A binder at this site on the ribosomal protein bS18 alanine N-acetyltransferase from Propionibacteriaceae had to satisfy a surface of mixed chemistry. A target helix running from Thr88 to Ala100 presented small alanines and threonines beside the leucines Leu95, Leu124 and Leu149, while Arg99, Arg123 and Arg147 placed positive charge around them. The problem was to cover the nonpolar surface while accommodating its charged neighbors. All structures and outcomes here come from a structural model, so they are plausible predictions that no experiment has checked.

Target sequence: MSVPELDRARPDDLELVMELEEASFDPREQWSEGAWAEELHGHDRRVWVARSGAGEVLGVVSCRVVGDTADLHRVVVDSSVRRQGIGTALLTHALAGCRAAGARRMLLEVRADNAAALSVYRRLGFSEVDRRPGYYGRGSDAVVMRRRLEDDDD

Starting sequence of the 82-residue minibinder: SDDTTTTATEELAEGVTAEMVATENEDGTVTAKAKLTGANDGNSEASEPKEDDDGNPYVLFVFAFFDKKNEFKLVDVDLYLQ

Predicted complex (target, then binder):
Amino acid sequence: MSVPELDRARPDDLELVMELEEASFDPREQWSEGAWAEELHGHDRRVWVARSGAGEVLGVVSCRVVGDTADLHRVVVDSSVRRQGIGTALLTHALAGCRAAGARRMLLEVRADNAAALSVYRRLGFSEVDRRPGYYGRGSDAVVMRRRLEDDDD
Amino acid sequence: SDDTTTTATEELAEGVTAEMVATENEDGTVTAKAKLTGANDGNSEASEPKEDDDGNPYVLFVFAFFDKKNEFKLVDVDLYLQ
Repeated sequence: MSVPELDRARPDDLELVMELEEASFDPREQWSEGAWAEELHGHDRRVWVARSGAGEVLGVVSCRVVGDTADLHRVVVDSSVRRQGIGTALLTHALAGCRAAGARRMLLEVRADNAAALSVYRRLGFSEVDRRPGYYGRGSDAVVMRRRLEDDDD
Repeated sequence: SDDTTTTATEELAEGVTAEMVATENEDGTVTAKAKLTGANDGNSEASEPKEDDDGNPYVLFVFAFFDKKNEFKLVDVDLYLQ
């Protein structure tokens, strides 16, 4: 399996990112164009895309770095190329990039019933640090996970 | 050889080697690049230029890869600019 080309996202990627968002989620769960524009233009944001050889956006990951903490905001992978390691590649790149930007930890929130995402995050060294009952609505809990980015001998 | 360019090679893990290049541009920015050899799924990122406590400039390179044992590693390397 070839590794896709990973690049820092640019504000003019907005149309392609919105195409991916709209193809990936029901309208009720979609981020708005304004929300993605804020991620792509925010100076405290770190956004990377995975591109095909033809320049299509196959995946996107967005993080916010404030002080020494990175928050993983969203990761989206085109359904036609899922299970080809693109999500893991985006996440590993985001871990390196957020550490390079000064983060000492990364936090994320994920649905407690999303076993696939939890498995990926655990493989990358995230561990559960909290649970929030009803965070995504009635009967829909969140798990808060954390990875230390300086966990080697400082 | 270019006196605005710093290079280094570092073994990050058994059989995994990083080659790093940092070039100081005329506008004061730094272009930093790295290449991993021996890792299948390696990624790297570089920081903006930083200074240590004594004012010495450096770039932080961060490497994310799966090692020969298929364990995920996140490794820092400081490359001091000349």

The binder faced the target with a set of β-strands. Its strand 4 carried Asn43 and Glu45, strand 6 carried Val62, Ala64 and Phe66, and strand 7 carried Asn70, Phe72, Leu74 and Asp76. Each variant was made from, and compared with, the best design so far, called the working design.

D76S was predicted to destabilize the complex greatly. The binder's Asp76 had formed a salt bridge with the target's Arg99, and with serine there the model could not place the binder reliably. A short, neutral hydroxyl cannot supply a countercharge, which probably explained the loss.

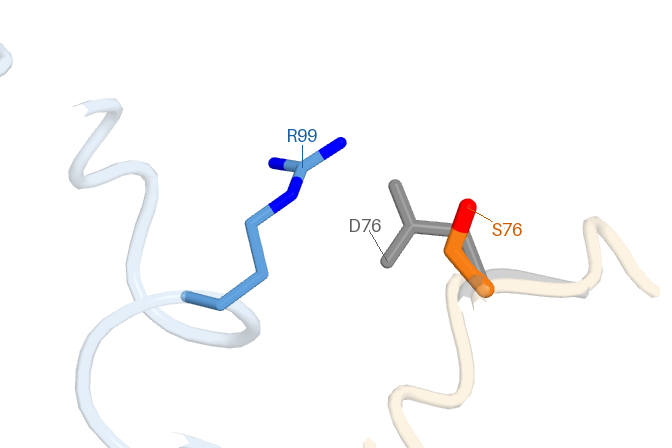
D76S is overlaid on the earlier pose near Arg99, with the old side chain gray, the new one orange and target residues blue. The close-ups each come from a single predicted structure, whose polar contacts are dashed; the text counts only contacts that most of the models share.

A large destabilization was also predicted for D76R. The binder's new arginine touched the target's Asp151 and made a backbone-mediated hydrogen bond with it, but also brought positive charge close to the target's Arg99. Trading attraction for repulsion apparently outweighed the added contact.

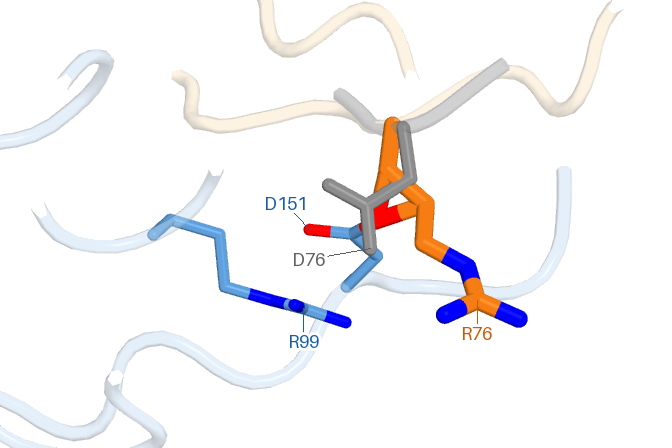
D76R is shown with the target's Arg99 and Asp151.

F72L was predicted to destabilize the complex severely. The binder's Phe72 had rested against the target's Thr92, Leu95, Leu124 and Arg147, whereas the leucine variant had no dependable docking position. Leucine is hydrophobic too, so the result suggested that this patch needed the size or flat face of the ring.

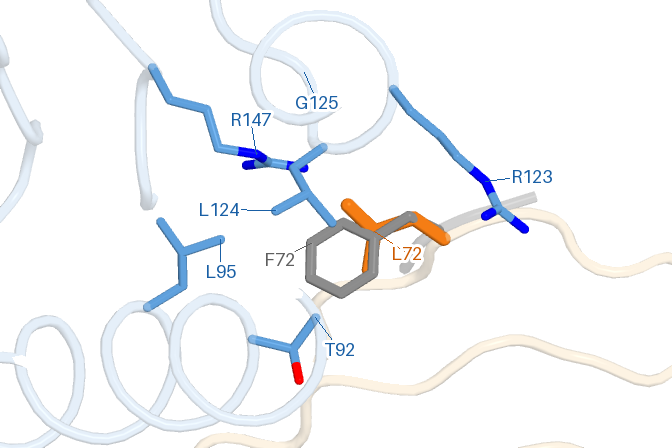
F72L is overlaid on the earlier pose among the target's Thr92, Leu95, Leu124 and Arg147.

The double mutation L74E/D76Q was strongly destabilizing in the prediction. It put a charge where the binder's Leu74 had met the target's Leu95, Ala96 and Leu149, and removed the charge that had paired with the target's Arg99. The binding arrangement became uncertain, and either mutation could have been responsible.

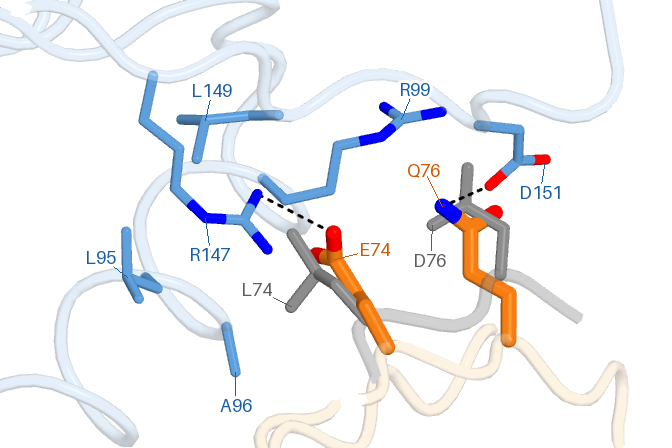
L74E/D76Q is shown with the target's Leu95, Ala96, Arg99 and Leu149.

With V62Q, the predicted stability of the complex fell sharply. The binder's Val62 had fitted against Ala96, Arg99 and Ala100 on the target helix, and glutamine left the model without a convincing placement. A longer, polar side chain probably suited this close approach poorly, since alanine methyl groups offer an amide no hydrogen-bonding partners.

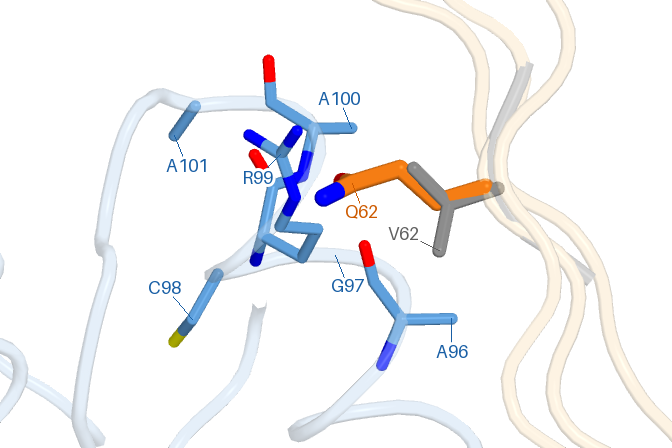
V62Q is overlaid on the earlier pose beside the target's Ala96, Arg99 and Ala100.

N43Y was predicted to stabilize the complex. The binder's Asn43 had hydrogen-bonded to the target's Thr92 and His93, while tyrosine gave up those bonds and lay against His93 and Ala96. Nearby, the binder's Glu45 lost its hold on the target's His93 and its hydrogen bond to Trp48. The broad ring apparently repaid these losses by covering more of the helix, as exposed hydrogen bonds must compete with water and often contribute little. This variant became the working design.

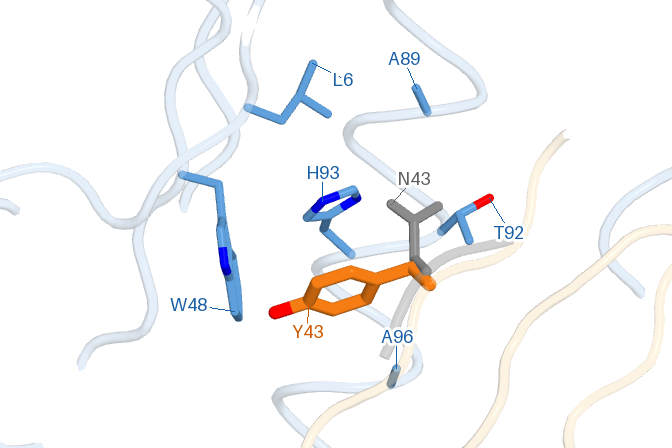
N43Y is shown with the target's Thr92, His93 and Ala96.

On that background, the model predicted that E45K would destabilize the complex. The binder's Glu45 had been touching the target's Ala96, Gly97 and Ala100. Lysine exchanged the Ala100 contact for a hydrogen bond and packing with His93. The binder's Asp41 and Tyr43 reached the target's N-terminal loop, but Tyr43 and Leu74 both left the target's Ala96. Reversing the charge may have been unfavorable on this arginine-rich target, although the contacts gave no clear cause.

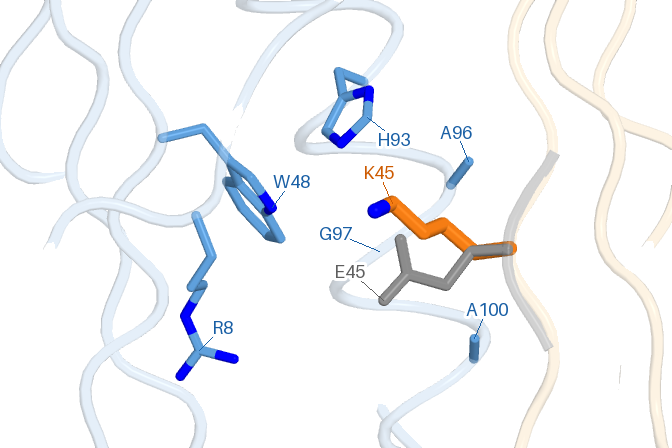
E45K is shown with the target's His93, Ala96, Gly97 and Ala100.

E45F/D76E was expected to destabilize the complex heavily. The binder's Phe45 added the target's Trp48 and His93 to the glutamate's contacts, and its Glu76 kept the salt bridge to Arg99. The binder's Tyr43 shifted from the target's Ala96 toward Leu6, Ala89 and Thr92, while its Leu74 lost Leu95. The larger side chains may have disturbed the fit, but neither could be blamed individually. More contacts had not meant a better design.

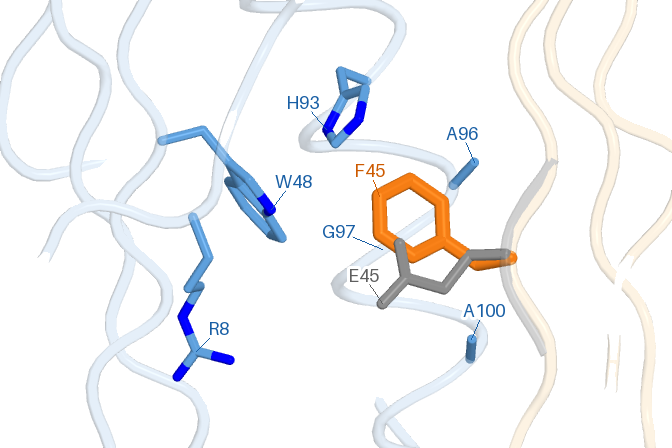
The E45F mutation of this variant is shown with the target's Trp48, His93, Ala96, Gly97 and Ala100.

L74E alone brought a steep drop in predicted stability. In the working design, the binder's Leu74 nestled among the target's Leu95, Ala96, Arg147 and Leu149, and with glutamate no trustworthy arrangement emerged. Even with an arginine nearby, stripping water from a carboxylate in this largely nonpolar patch was probably too costly.

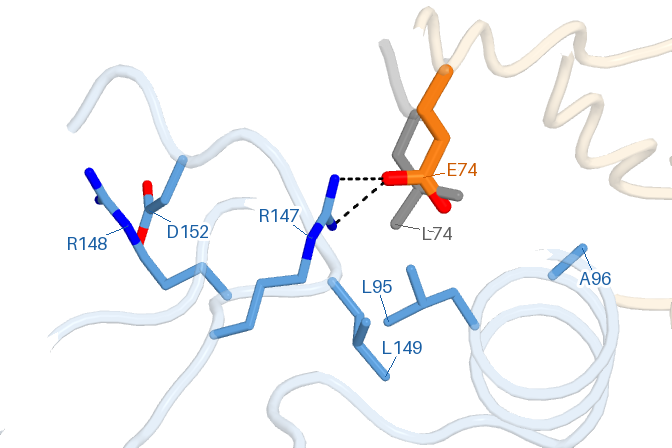
L74E is shown with the target's Leu95, Ala96, Arg147 and Leu149.

For L60H/V62I, the prediction was a greatly destabilized complex. The binder's Leu60 had only grazed the target's Arg99 and Ala100, and histidine merely brushed Arg99. The binder's Ile62 kept the same partners as valine, but its Leu74 lost the target's Leu95 and Ala96. Isoleucine's extra carbon may have propped the strands away from the helix, though the histidine's share was unknown.

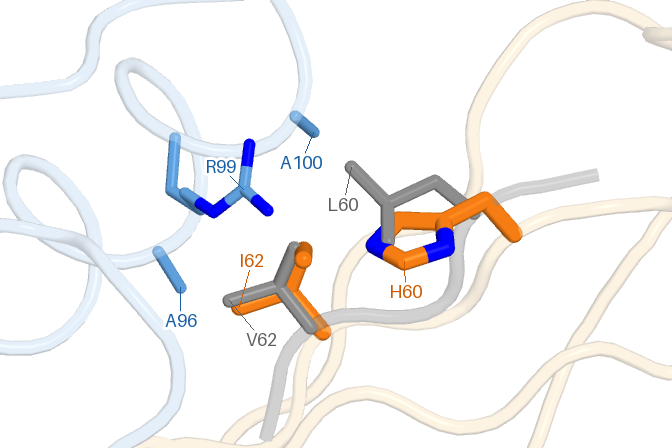
L60H/V62I is shown with the target's Ala96, Arg99 and Ala100.

F66L was predicted to destabilize the complex. The binder's Phe66 had leaned on the target's Thr88 and Arg123, whereas leucine made no consistent contact. The hydrogen bond from the binder's Asn70 to Arg123 also disappeared. The ring probably provided both reach and a surface that helped position that arginine.

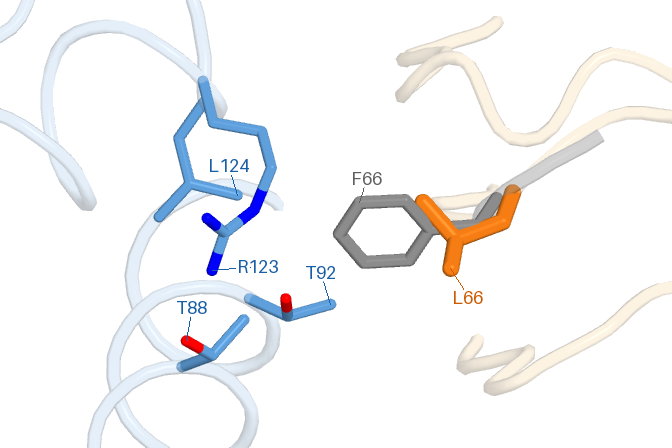
F66L is shown with the target's Thr88, Thr92, Arg123 and Leu124.

V62Q, now made alongside Tyr43, was again predicted to be highly destabilizing. Once the valine that met the target's Ala96, Arg99 and Ala100 was replaced, the binder's position became doubtful. The tyrosine on strand 4 evidently could not compensate for a polar side chain here.

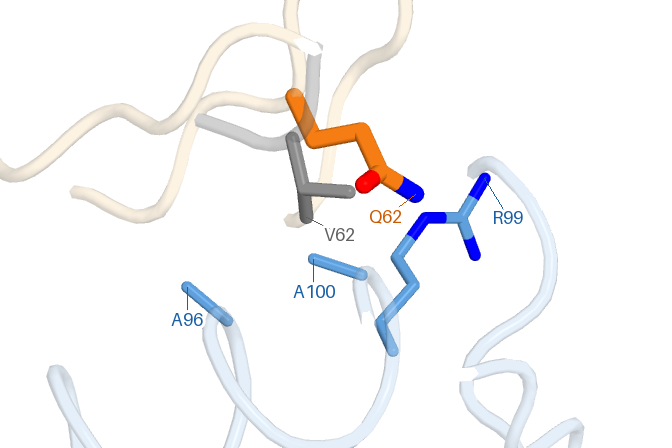
V62Q is shown with the target's Ala96, Arg99 and Ala100.

The model predicted a major destabilization for D76A. Alanine removed the binder's salt bridge with the target's Arg99, and no reliable binding geometry remained. Since alanine adds neither bulk nor repulsion, the result pointed, as serine had, to the missing carboxylate.

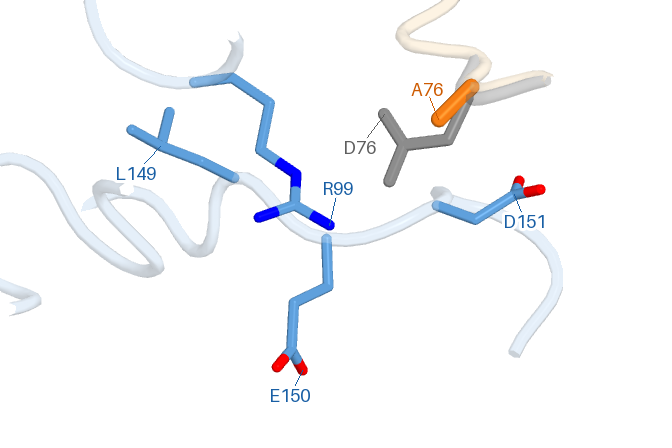
D76A is overlaid on the earlier pose near the target's Arg99 and Asp151.

E45N/S47M lowered the predicted stability of the complex. The binder's Asn45 only skimmed the target's His93, giving up the glutamate's contacts with Ala96, Gly97 and Ala100. In the adjoining binder loop, Ser47 had just reached the target's Ala100, and methionine found no lasting partner. The binder's Ser44 and Ala46 took over His93 and Ala96 from its Tyr43. This rearrangement seemed a poor trade, but could not be assigned to either mutation.

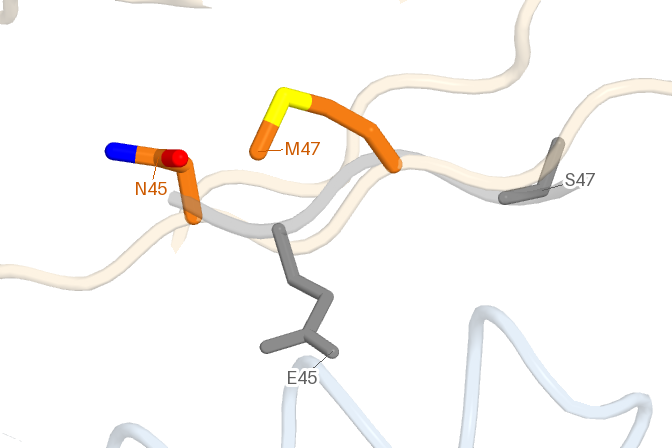
E45N/S47M is shown with the old binder overlaid on the new pose and no target residue near enough to draw.

D41L/N70D was predicted to stabilize the complex. The binder's Asp41 had made no persistent contact, whereas leucine settled against the target's Val3, Thr88 and Ala89. On strand 7, Asp70 turned the asparagine's hydrogen bond with the target's Arg123 into a salt bridge. The binder's Tyr43 gained the target's Leu6 and Ala89 and a hydrogen bond to the backbone of Pro4, although both Tyr43 and Leu74 released the target's Ala96. Added nonpolar coverage and charge pairing were both plausible contributors, and their effects were not separated. The pair joined N43Y in the working design.

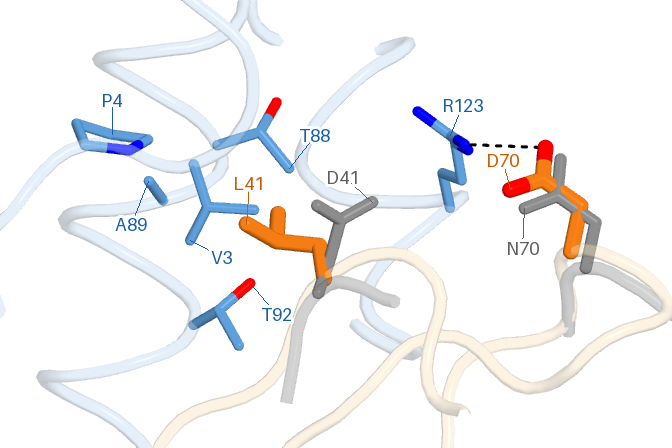
D41L/N70D is shown with the target's Val3, Thr88, Ala89 and Arg123.

Y43A/V62I was predicted to destabilize this new complex greatly. The binder's Ala43 still touched the target's Thr92 and His93, but lacked the tyrosine's reach to Pro4, Leu6 and Ala89. Ile62 retained valine's partners, while the binder's Leu41, Ala64 and Leu74 lost the target's Ala89, Ala96 and Leu95, respectively. A new backbone-mediated hydrogen bond between Leu74 and the target's Asp152 did not offset this. Removing the ring was a likely cause, but both Ile62 variants had lost the Leu95 contact, so isoleucine may also have contributed.

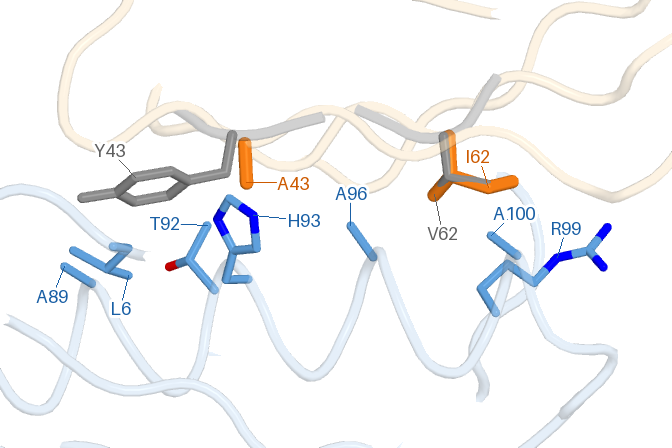
Y43A/V62I is shown with the target's Leu6, Ala89, Thr92, His93, Ala96, Arg99 and Ala100.

L74E, repeated on the updated working design, once more produced a large predicted destabilization. The binder's leucine had contacted the target's Leu95, Arg147 and Leu149, and with glutamate the model could not settle on a binding mode. The gains elsewhere had apparently not made this patch tolerant of a carboxylate.

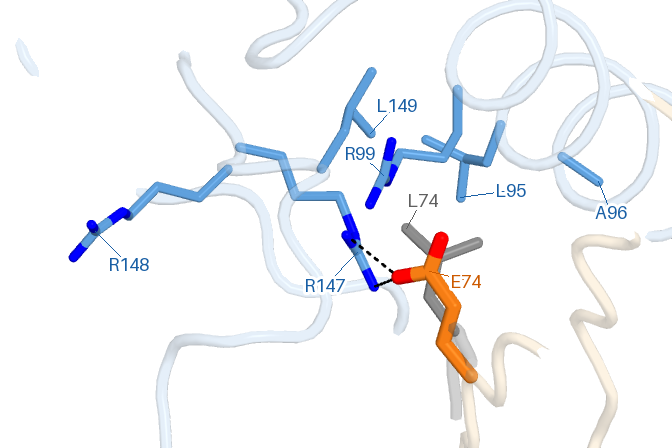
L74E is shown with the target's Leu95, Arg147 and Leu149.

The best design overall carried D41L/N43Y/N70D. It was predicted to form a far more stable complex than the starting design, and its interface was modelled with confidence.

Final sequence: SDDTTTTATEELAEGVTAEMVATENEDGTVTAKAKLTGANLGYSEASEPKEDDDGNPYVLFVFAFFDKKDEFKLVDVDLYLQ

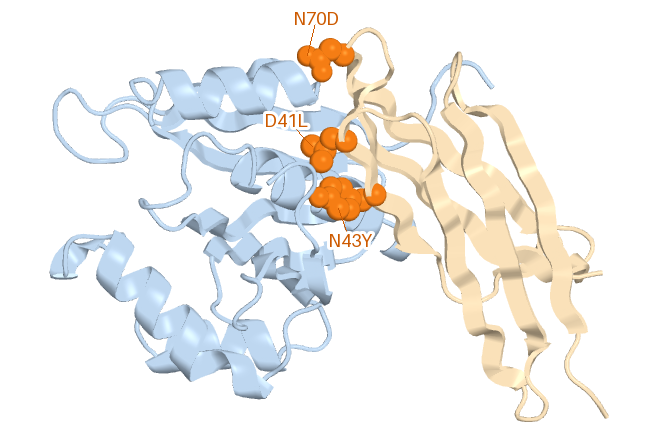
The whole final complex is shown with the target pale blue, the binder pale orange and the side chains changed from the start as orange spheres.

Taken together, the predictions favored a nonpolar binder face with acidic residues positioned at the target's arginines. The binder's Phe72 and Leu74 covered the patch around the target's Leu95, and the compact Val62 and Ala64 lay against the helix near Ala96. Phenylalanine was preferred to leucine at binder positions 66 and 72. Tyrosine at position 43 spanned the target's helix and N-terminal segment, and Glu45 beside the target's His93 fared better than any variant that replaced it. Asp76 supplied the countercharge for the target's Arg99, while Leu41 near the target's Val3 and Asp70 at its Arg123 were supported as a pair.

The predictions argued against a neutral or positive residue at binder position 76, a carboxylate at 74, glutamine at 62 and lysine at 45. Isoleucine at 62 and glutamate at 76 also deserved caution, though each was tested only in combination. The favored designs extended the interface at its edges while preserving the close nonpolar fit at its center.